The target, a bacterial HicB family antitoxin from a type II toxin-antitoxin system: MKYKGYEAIIEYDEEDRLFFGRVINIKDIIVFDGLSVDELEQSFQDVIDEYLADCQALNKTPEKPLSKSSSSINAG

The starting nanobody, numbered sequentially rather than by an antibody scheme: DVQLVESGGGLVHPGGSLRLSCAASGRTSSIKLVGWFRQAPGKDREFVAAINWGTRITYYADSVQGRFTISRDNDKNSVYLQMNSLKPEDTAVYYCAASLVGSLSPTDSPNQYWGRGTQVTVSS

A model of the two together, with the target as the first chain:
Amino acid sequence: MKYKGYEAIIEYDEEDRLFFGRVINIKDIIVFDGLSVDELEQSFQDVIDEYLADCQALNKTPEKPLSKSSSSINAG
Amino acid sequence: DVQLVESGGGLVHPGGSLRLSCAASGRTSSIKLVGWFRQAPGKDREFVAAINWGTRITYYADSVQGRFTISRDNDKNSVYLQMNSLKPEDTAVYYCAASLVGSLSPTDSPNQYWGRGTQVTVSS
């Protein structure tokens, strides 16, 4: 699931019947959840928008995901 | 406006267990996420575990997965960290943090509050 350059992995908790997600490739902990896919997606967008707003309020550069390019091109 | 007080730290031998508590007061109804960070001397503060206040879904750093358990008391504004199979590398000051939003940072944030810390020492 991706939004504004952030990527999250999603899991489903069978006991609570709830979807939950965590943003990956960053050091800050950013998490979100929802009872449906639509709620989960809205929750993801909301938490990212809020994180970016908090960074702006502190004049803090938002951490950007390290997902990358790779290049693991190995010739040998 | 949220105040956090940690307790339960101490000295323990390797392989031992400790249970940390974090008591929250103030505007606790606004809390969304509570977690633990730790800082060893000369190192940066690092994430340990977090729990979502409403759903109680838990999150762990890889280095503690399977050994530590974070939980919340239903009737109290308290969060607990059960630490089993402790290793010397777990030695640090452990800080409770509460966030009014869905994120926790090892540095300060406008919607995040810190406790004063409790020392955990794992040594022979």
């Amino acid at each position: 699931m991706k939004y504004k350059g952030y990527e999250a992995i999603i899991e489903y908790d069978e006991e609570d019947r709830l979807f939950f997600g965590r943003v990956i490739n960053i050091k800050d902990i950013i998490v979100f959840d929802g009872l449906s896919v639509d709620e989960l997606e809205q929750s993801f967008q909301d938490v990212i928008d809020e994180y970016l707003a908090d960074c702006q309020a502190l004049n803090k550069t938002p951490e950007k995901p390290l997902s990358k390019s790779s290049s693991s091109i190995n010739a040998g | 406006d949220v105040q956090l007080v940690e307790s339960g730290g101490g000295l323990v031998h390797p392989g031992g267990s400790l249970r940390l508590s974090c008591a929250a007061s103030g505007r606790t109804s606004s809390i969304k996420l509570v977690g633990w960070f730790r800082q060893a001397p000369g190192k940066d503060r690092e994430f340990v575990a977090a729990i979502n206040w409403g759903t109680r879904i838990t999150y762990y750093a890889d280095s503690v997965q399977g050994r530590f358990t974070i939980s919340r008391d239903n009737d109290k504004n308290s969060v607990y960290l059960q630490m089993n199979s402790l290793k010397p590398e777990d030695t640090a000051v452990y800080y409770c943090a509460a966030s009014l939003v869905g994120s926790l940072s090892p540095t300060d944030s406008p919607n995040q509050y810190w406790g004063r810390g409790t020392q955990v020492t794992v040594s022979s």

The site combined a strand surface (target L18, F20, R22, V31 and D33), a loop (K27 to I29) and a helical face (E50, Y51, D54 and L58), with K60 just beyond. The nanobody's CDR2 covered the strands: T55, I57 and Y59 lay against target L18, F20 and V31, and N52 hydrogen-bonded to target D33. In CDR3, G102 and L104 paired backbone to backbone with target V31 and I29, while S105, T107 and N111 hydrogen-bonded to target D28, K60 and D54. All structures and binding outcomes here were computed, not measured.

With the starting design as the parent sequence, N52R + V101I + P110E was expected to reduce affinity. R52 gave up the bond to target D33 for one to the V31 backbone, and I101 shifted from target E50 to D54. E110 lost the proline's contacts with target D54 and L58, and CDR2 loosened on the strands.

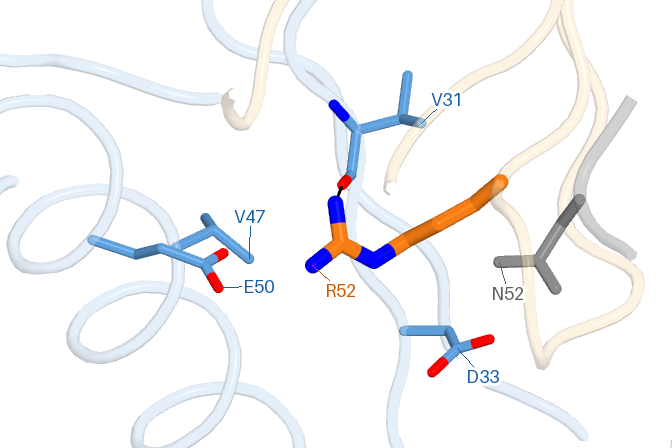
N52R near target V31 and D33, with the old side chain gray, the new one orange and target residues blue. Here and below, any dashes link polar atoms that lie close in one sampled model; the text goes by what most predictions agree on, which may be fewer bonds.

T55K + S105K also came out behind in the prediction. The threonine had touched target L18 and the serine had bonded to D28. Lysine might seem a good partner for that aspartate, but the complex could not be modelled reliably, leaving no new contacts to interpret.

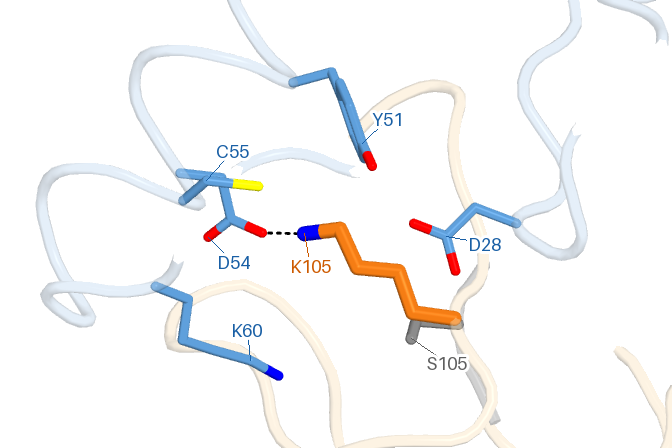
S105K with target D28, D54 and K60.

For Y59T + S105D, predicted affinity decreased sharply. Again the placement was uncertain. Threonine removed the ring that had covered target F20 and V31, and aspartate would put a negative charge near target D28; either could plausibly have hurt.

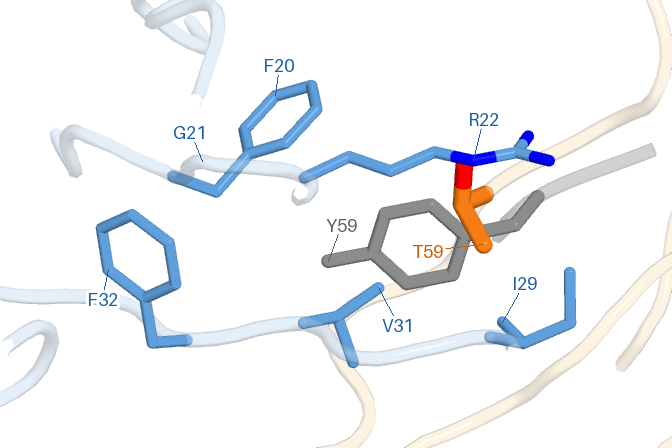
Y59T with target F20, R22 and V31.

N52Y + Y59V + N111K left predicted binding essentially unchanged. Y52 kept the bond to target D33 and spread over V31 and F32, while K111 replaced a hydrogen bond with salt bridges to target E50 and D54. V59 reached target R22 but lost V31, and T55 left L18, so gains and losses may have cancelled.

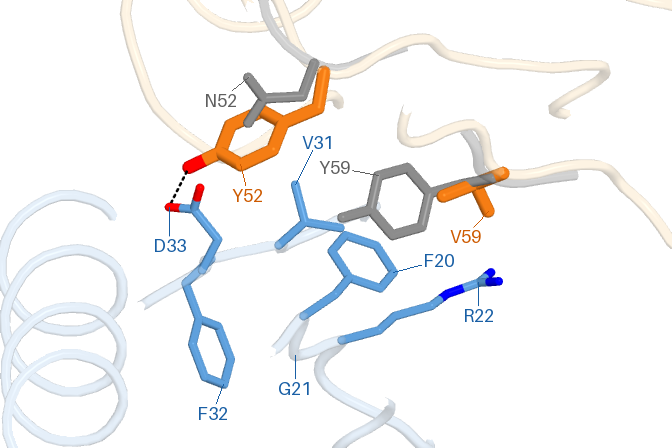
Y59V and N52Y with target F20, R22, V31 and D33.

Y59F + G102F + S103Y was expected to enhance affinity. F59 added target R22 to the tyrosine's contacts. F102 preserved the backbone bond to target V31 and laid a side chain against it. Y103, where serine had touched only target I30, extended to Y51 and hydrogen-bonded to D54. The rings probably buried more surface, though their separate contributions were unresolved. This became the parent sequence.

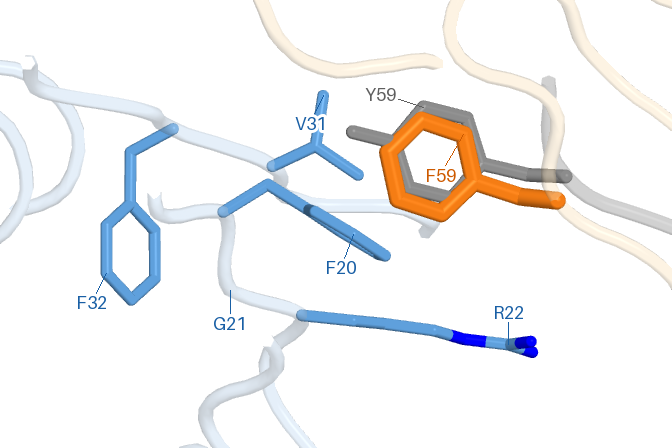
Y59F with target F20, R22 and V31.

Predicted binding was reduced with N52T + L104F + P110K. T52 lost the bond to target D33 and found no lasting replacement. F104 kept its backbone bond and added packing against target I29, and K110 still touched L58, leaving the shortened residue 52 as the most visible suspect.

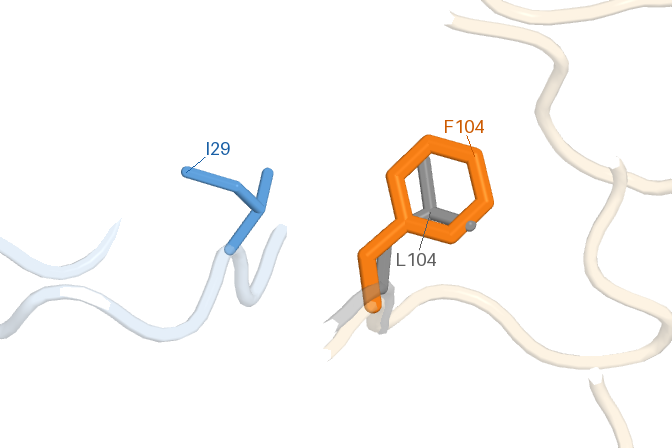
L104F beside target I29.

L33Y + V101L + L104F was expected to be a much weaker binder. Y33 in CDR1 gained a bond to the target V31 backbone, L101 moved from target E50 to D54 and L58, and F104 again leaned on I29. Meanwhile F102 lost its backbone bond to target V31, and both Y103 and N111 lost theirs to D54. The added bulk seemed to have displaced CDR3.

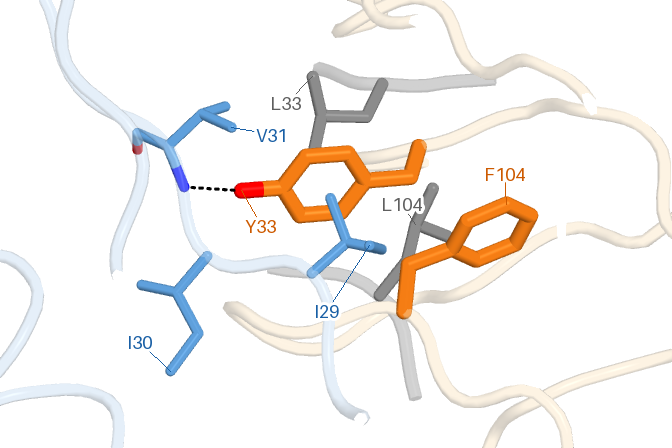
L104F and L33Y with target I29, I30 and V31.

With N52L + V101G + D108S, predicted affinity decreased. Leucine touched target V31 but could not hydrogen-bond to D33, glycine nearly abandoned E50, and S108 was as peripheral as the aspartate had been. The nanobody's R56 found a salt bridge to target E15, apparently too little to offset these losses and that of the N111 bond to target D54.

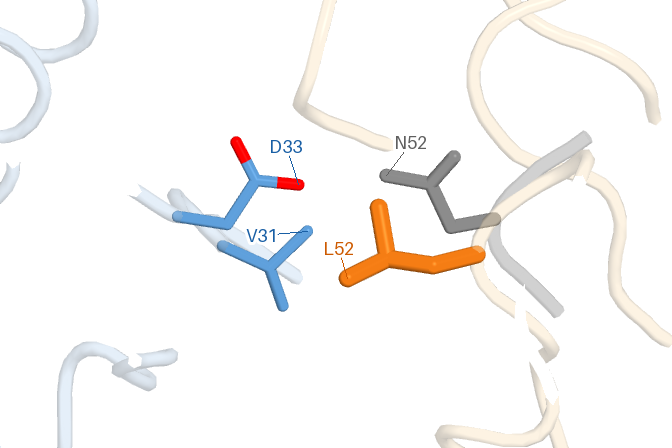
N52L with target V31 and D33.

F59Y + Y103K + P106Q came out about level in the prediction. Y59 lost target F20, K103 retained only I30, and Q106 kept K27 but not D28. The only gain was L104 settling against target I29, so the contacts did not explain why so much loss was tolerated. The parent sequence was kept.

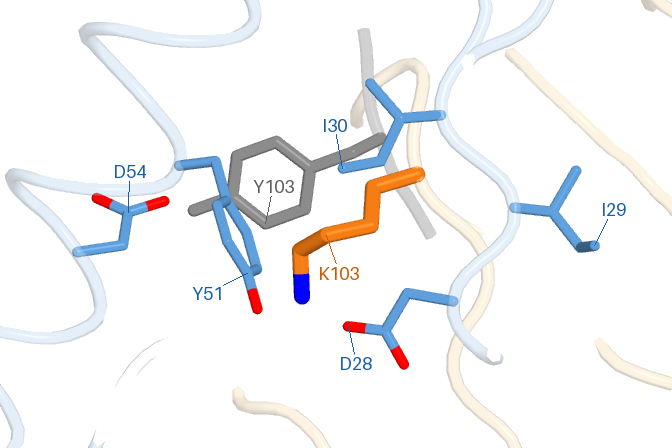
Y103K with target I30, Y51 and D54.

I57W + D108Y + P110W was expected to reduce affinity. Y108 now rested on target K60, and W110 spread from L58 across Y51, D54 and C55. W57, however, left target L18 for E11 and G21, and although it still touched F20, the nanobody's F59 no longer did. The large rings may have disturbed an existing fit.

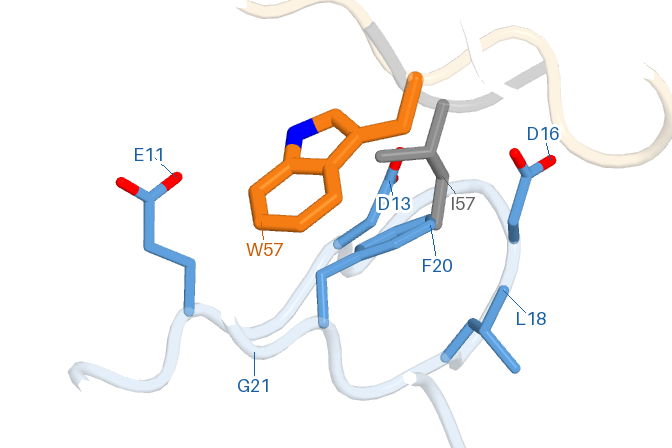
I57W with target E11, L18, F20 and G21.

Predicted binding was improved by L104M + P106Y + N111K. M104 maintained the backbone bond to target I29, and Y106 stayed against K27 while adding a backbone hydrogen bond to D28. K111 again bridged target E50 and D54, a natural match for this acidic helix, although the earlier mutant carrying it had shown no net gain. All three mutations were carried into the parent sequence.

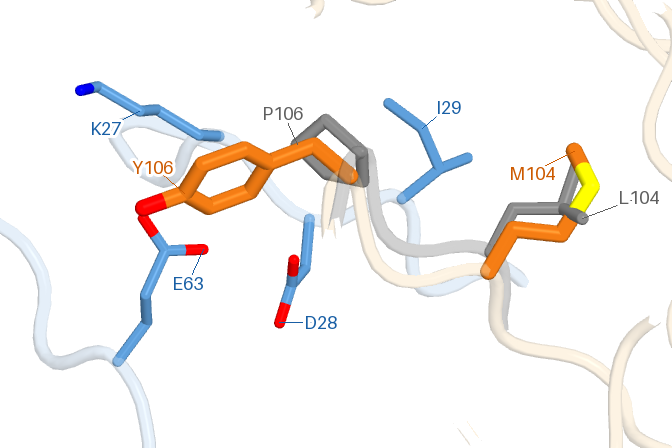
P106Y and L104M with target K27, D28 and I29.

F102Y + K111Y came out behind in the prediction. Y102 held the backbone bond to target V31 but lost the side-chain contact, and Y111 exchanged the salt bridges for packing on target D54 and L58. The bonds from N52 to target D33 and from T107 to target K60 also disappeared. Losing the charge pairing was one likely cost.

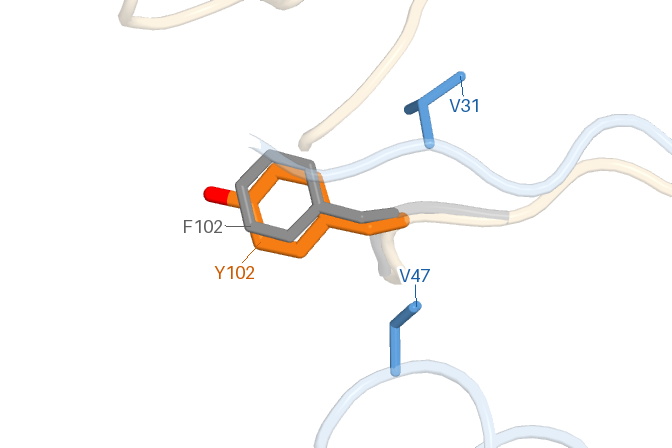
F102Y with target V31 and V47.

For D108Y + P110D, predicted affinity increased. The aspartate at 108 had only grazed target K60, whereas tyrosine lay against it and gained a backbone hydrogen bond. D110 touched target L58, as proline had. The visible gain was at 108, but Y108 had also appeared in a mutant predicted to be weaker, so context evidently mattered. This pair joined the parent sequence.

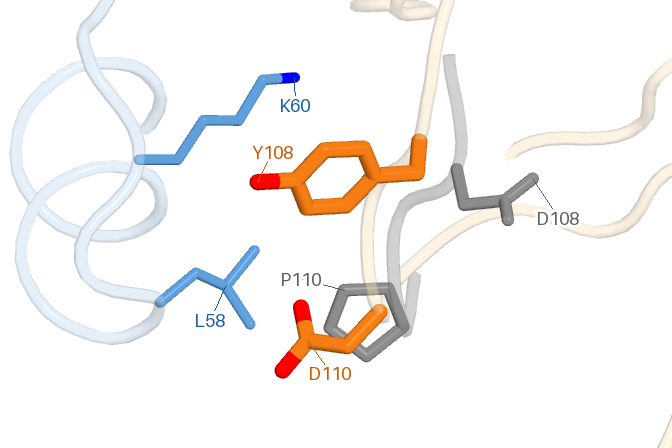
D108Y and P110D with target L58 and K60.

F102I + S105A + D110V was expected to reduce affinity greatly. I102 touched target V31 and V47 but lost the backbone bond, and A105, lacking a hydroxyl, lost the serine's bonds to target D28 and K60. V110 stayed on target L58. The damage seemed to spread, as N52 released target D33 and the framework residues F47 and Y60 released target R22.

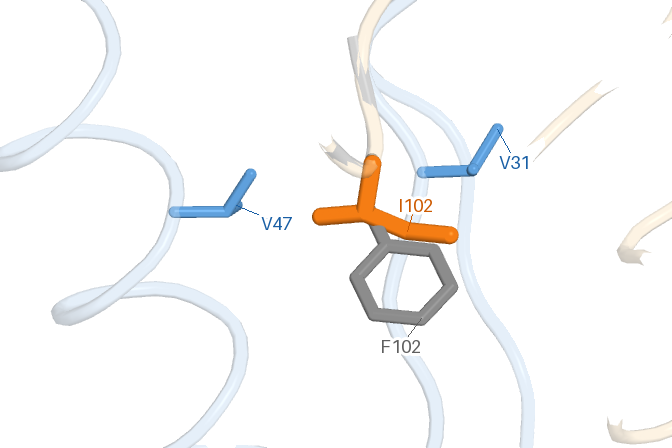
F102I with target V31 and V47.

M104I + D110W came out far behind in the prediction. I104 kept the backbone bond to target I29, and W110 added D54 to its L58 contact, but S105 and Y108 both lost their bonds to target K60. Either the β-branched isoleucine or the bulky tryptophan could have shifted the intervening loop.

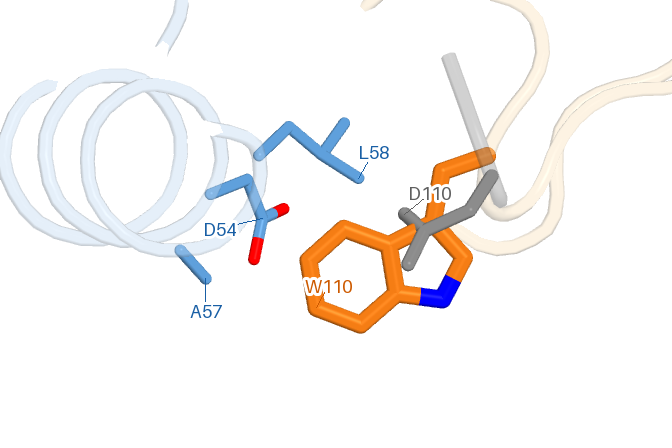
D110W with target D54, A57 and L58.

Predicted binding was strongly reduced with F59L + F102L + Y106S. L59 lost target F20, and S106 lost K27 and the backbone bond to D28, although L102 reproduced the phenylalanine's contacts with V31. The framework salt bridge from D44 to target K27 and the N52 bond to target D33 went too, suggesting that the rings had helped seat the whole nanobody.

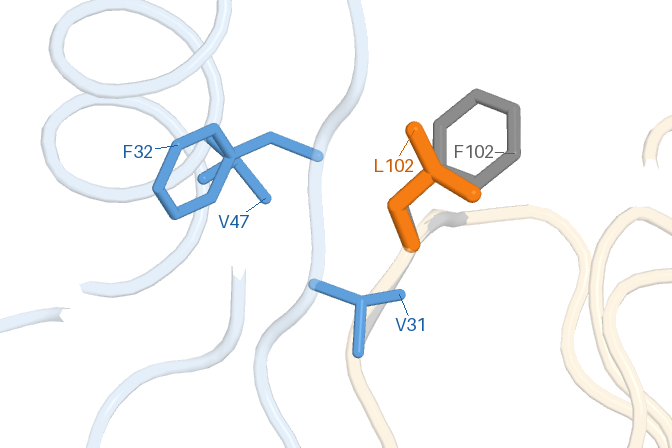
F102L with target V31, F32 and V47.

Y103E + S109L was expected to be a far weaker binder. E103 bonded to the target Y51 backbone but lost the tyrosine's contacts with I30 and D54, and brought a carboxylate close to target E50 and D54. Since lysine had been tolerated here, charge repulsion was a likelier cause than loss of the ring. L109 made firmer contact with target L58 than serine had, evidently without compensating.

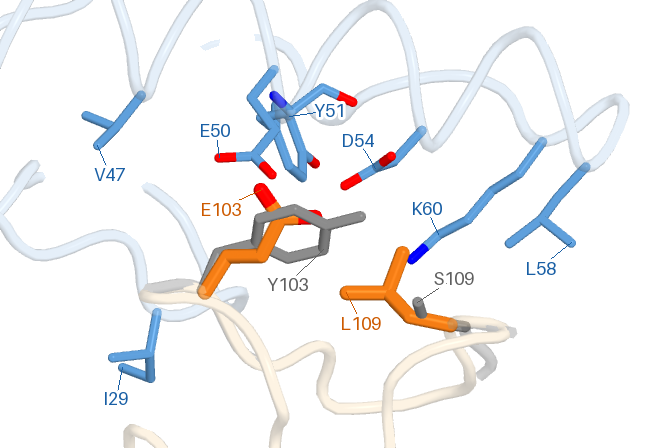
Y103E and S109L with target E50, Y51, D54 and L58.

With T55D + I57Y + M104K, predicted affinity fell steeply. The original residues had contacted target L18, F20 and I29, so the mutations brought charge and bulk to largely hydrophobic spots. That may explain the result, but no dependable complex emerged to show it.

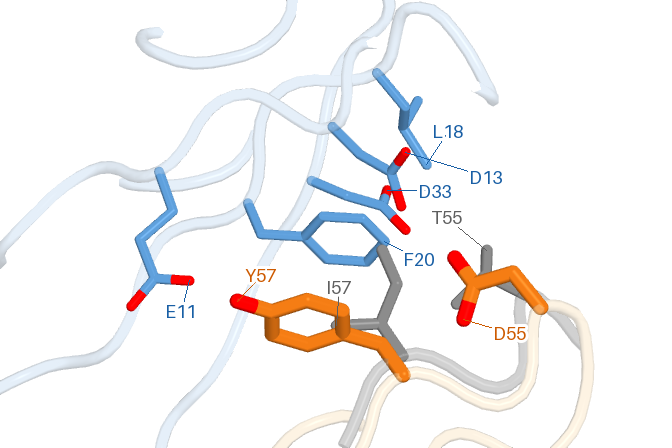
I57Y and T55D with target D13, L18, F20 and D33.

The best design carried Y59F + G102F + S103Y + L104M + P106Y + D108Y + P110D + N111K. Its interface was confidently modelled, and it was expected to be a much stronger binder than the start.

Its sequence: DVQLVESGGGLVHPGGSLRLSCAASGRTSSIKLVGWFRQAPGKDREFVAAINWGTRITFYADSVQGRFTISRDNDKNSVYLQMNSLKPEDTAVYYCAASLVFYMSYTYSDKQYWGRGTQVTVSS

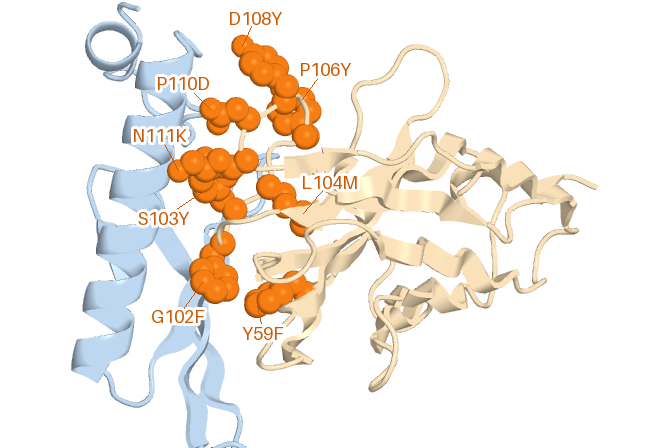
The whole final complex, with the target pale blue, the nanobody pale orange and the side chains that differ from the start as orange spheres.

For this target, the predictions favored a CDR3 paired with the backbone of target V31 and I29, with phenylalanine at nanobody position 102 and methionine or leucine at 104. Toward the acidic helix, they favored tyrosine at 103 and lysine at 111. Around target K27, D28 and K60, they favored serine at 105 with tyrosines at 106 and 108. On the strands, they preferred threonine at 55, isoleucine at 57 and an aromatic ring at 59 over target L18, F20 and V31, with a residue at 52 able to hydrogen-bond to target D33.

The predictions argued against negative charge at 103, charge at 55 or 105, phenylalanine or isoleucine at 104, tryptophan at 110 and replacing V101. Because mutations always came in groups, these preferences remain inferences. Across the run, extra contact generally came out behind in the prediction when it cost the hydrogen bonds to target V31, D33 or K60.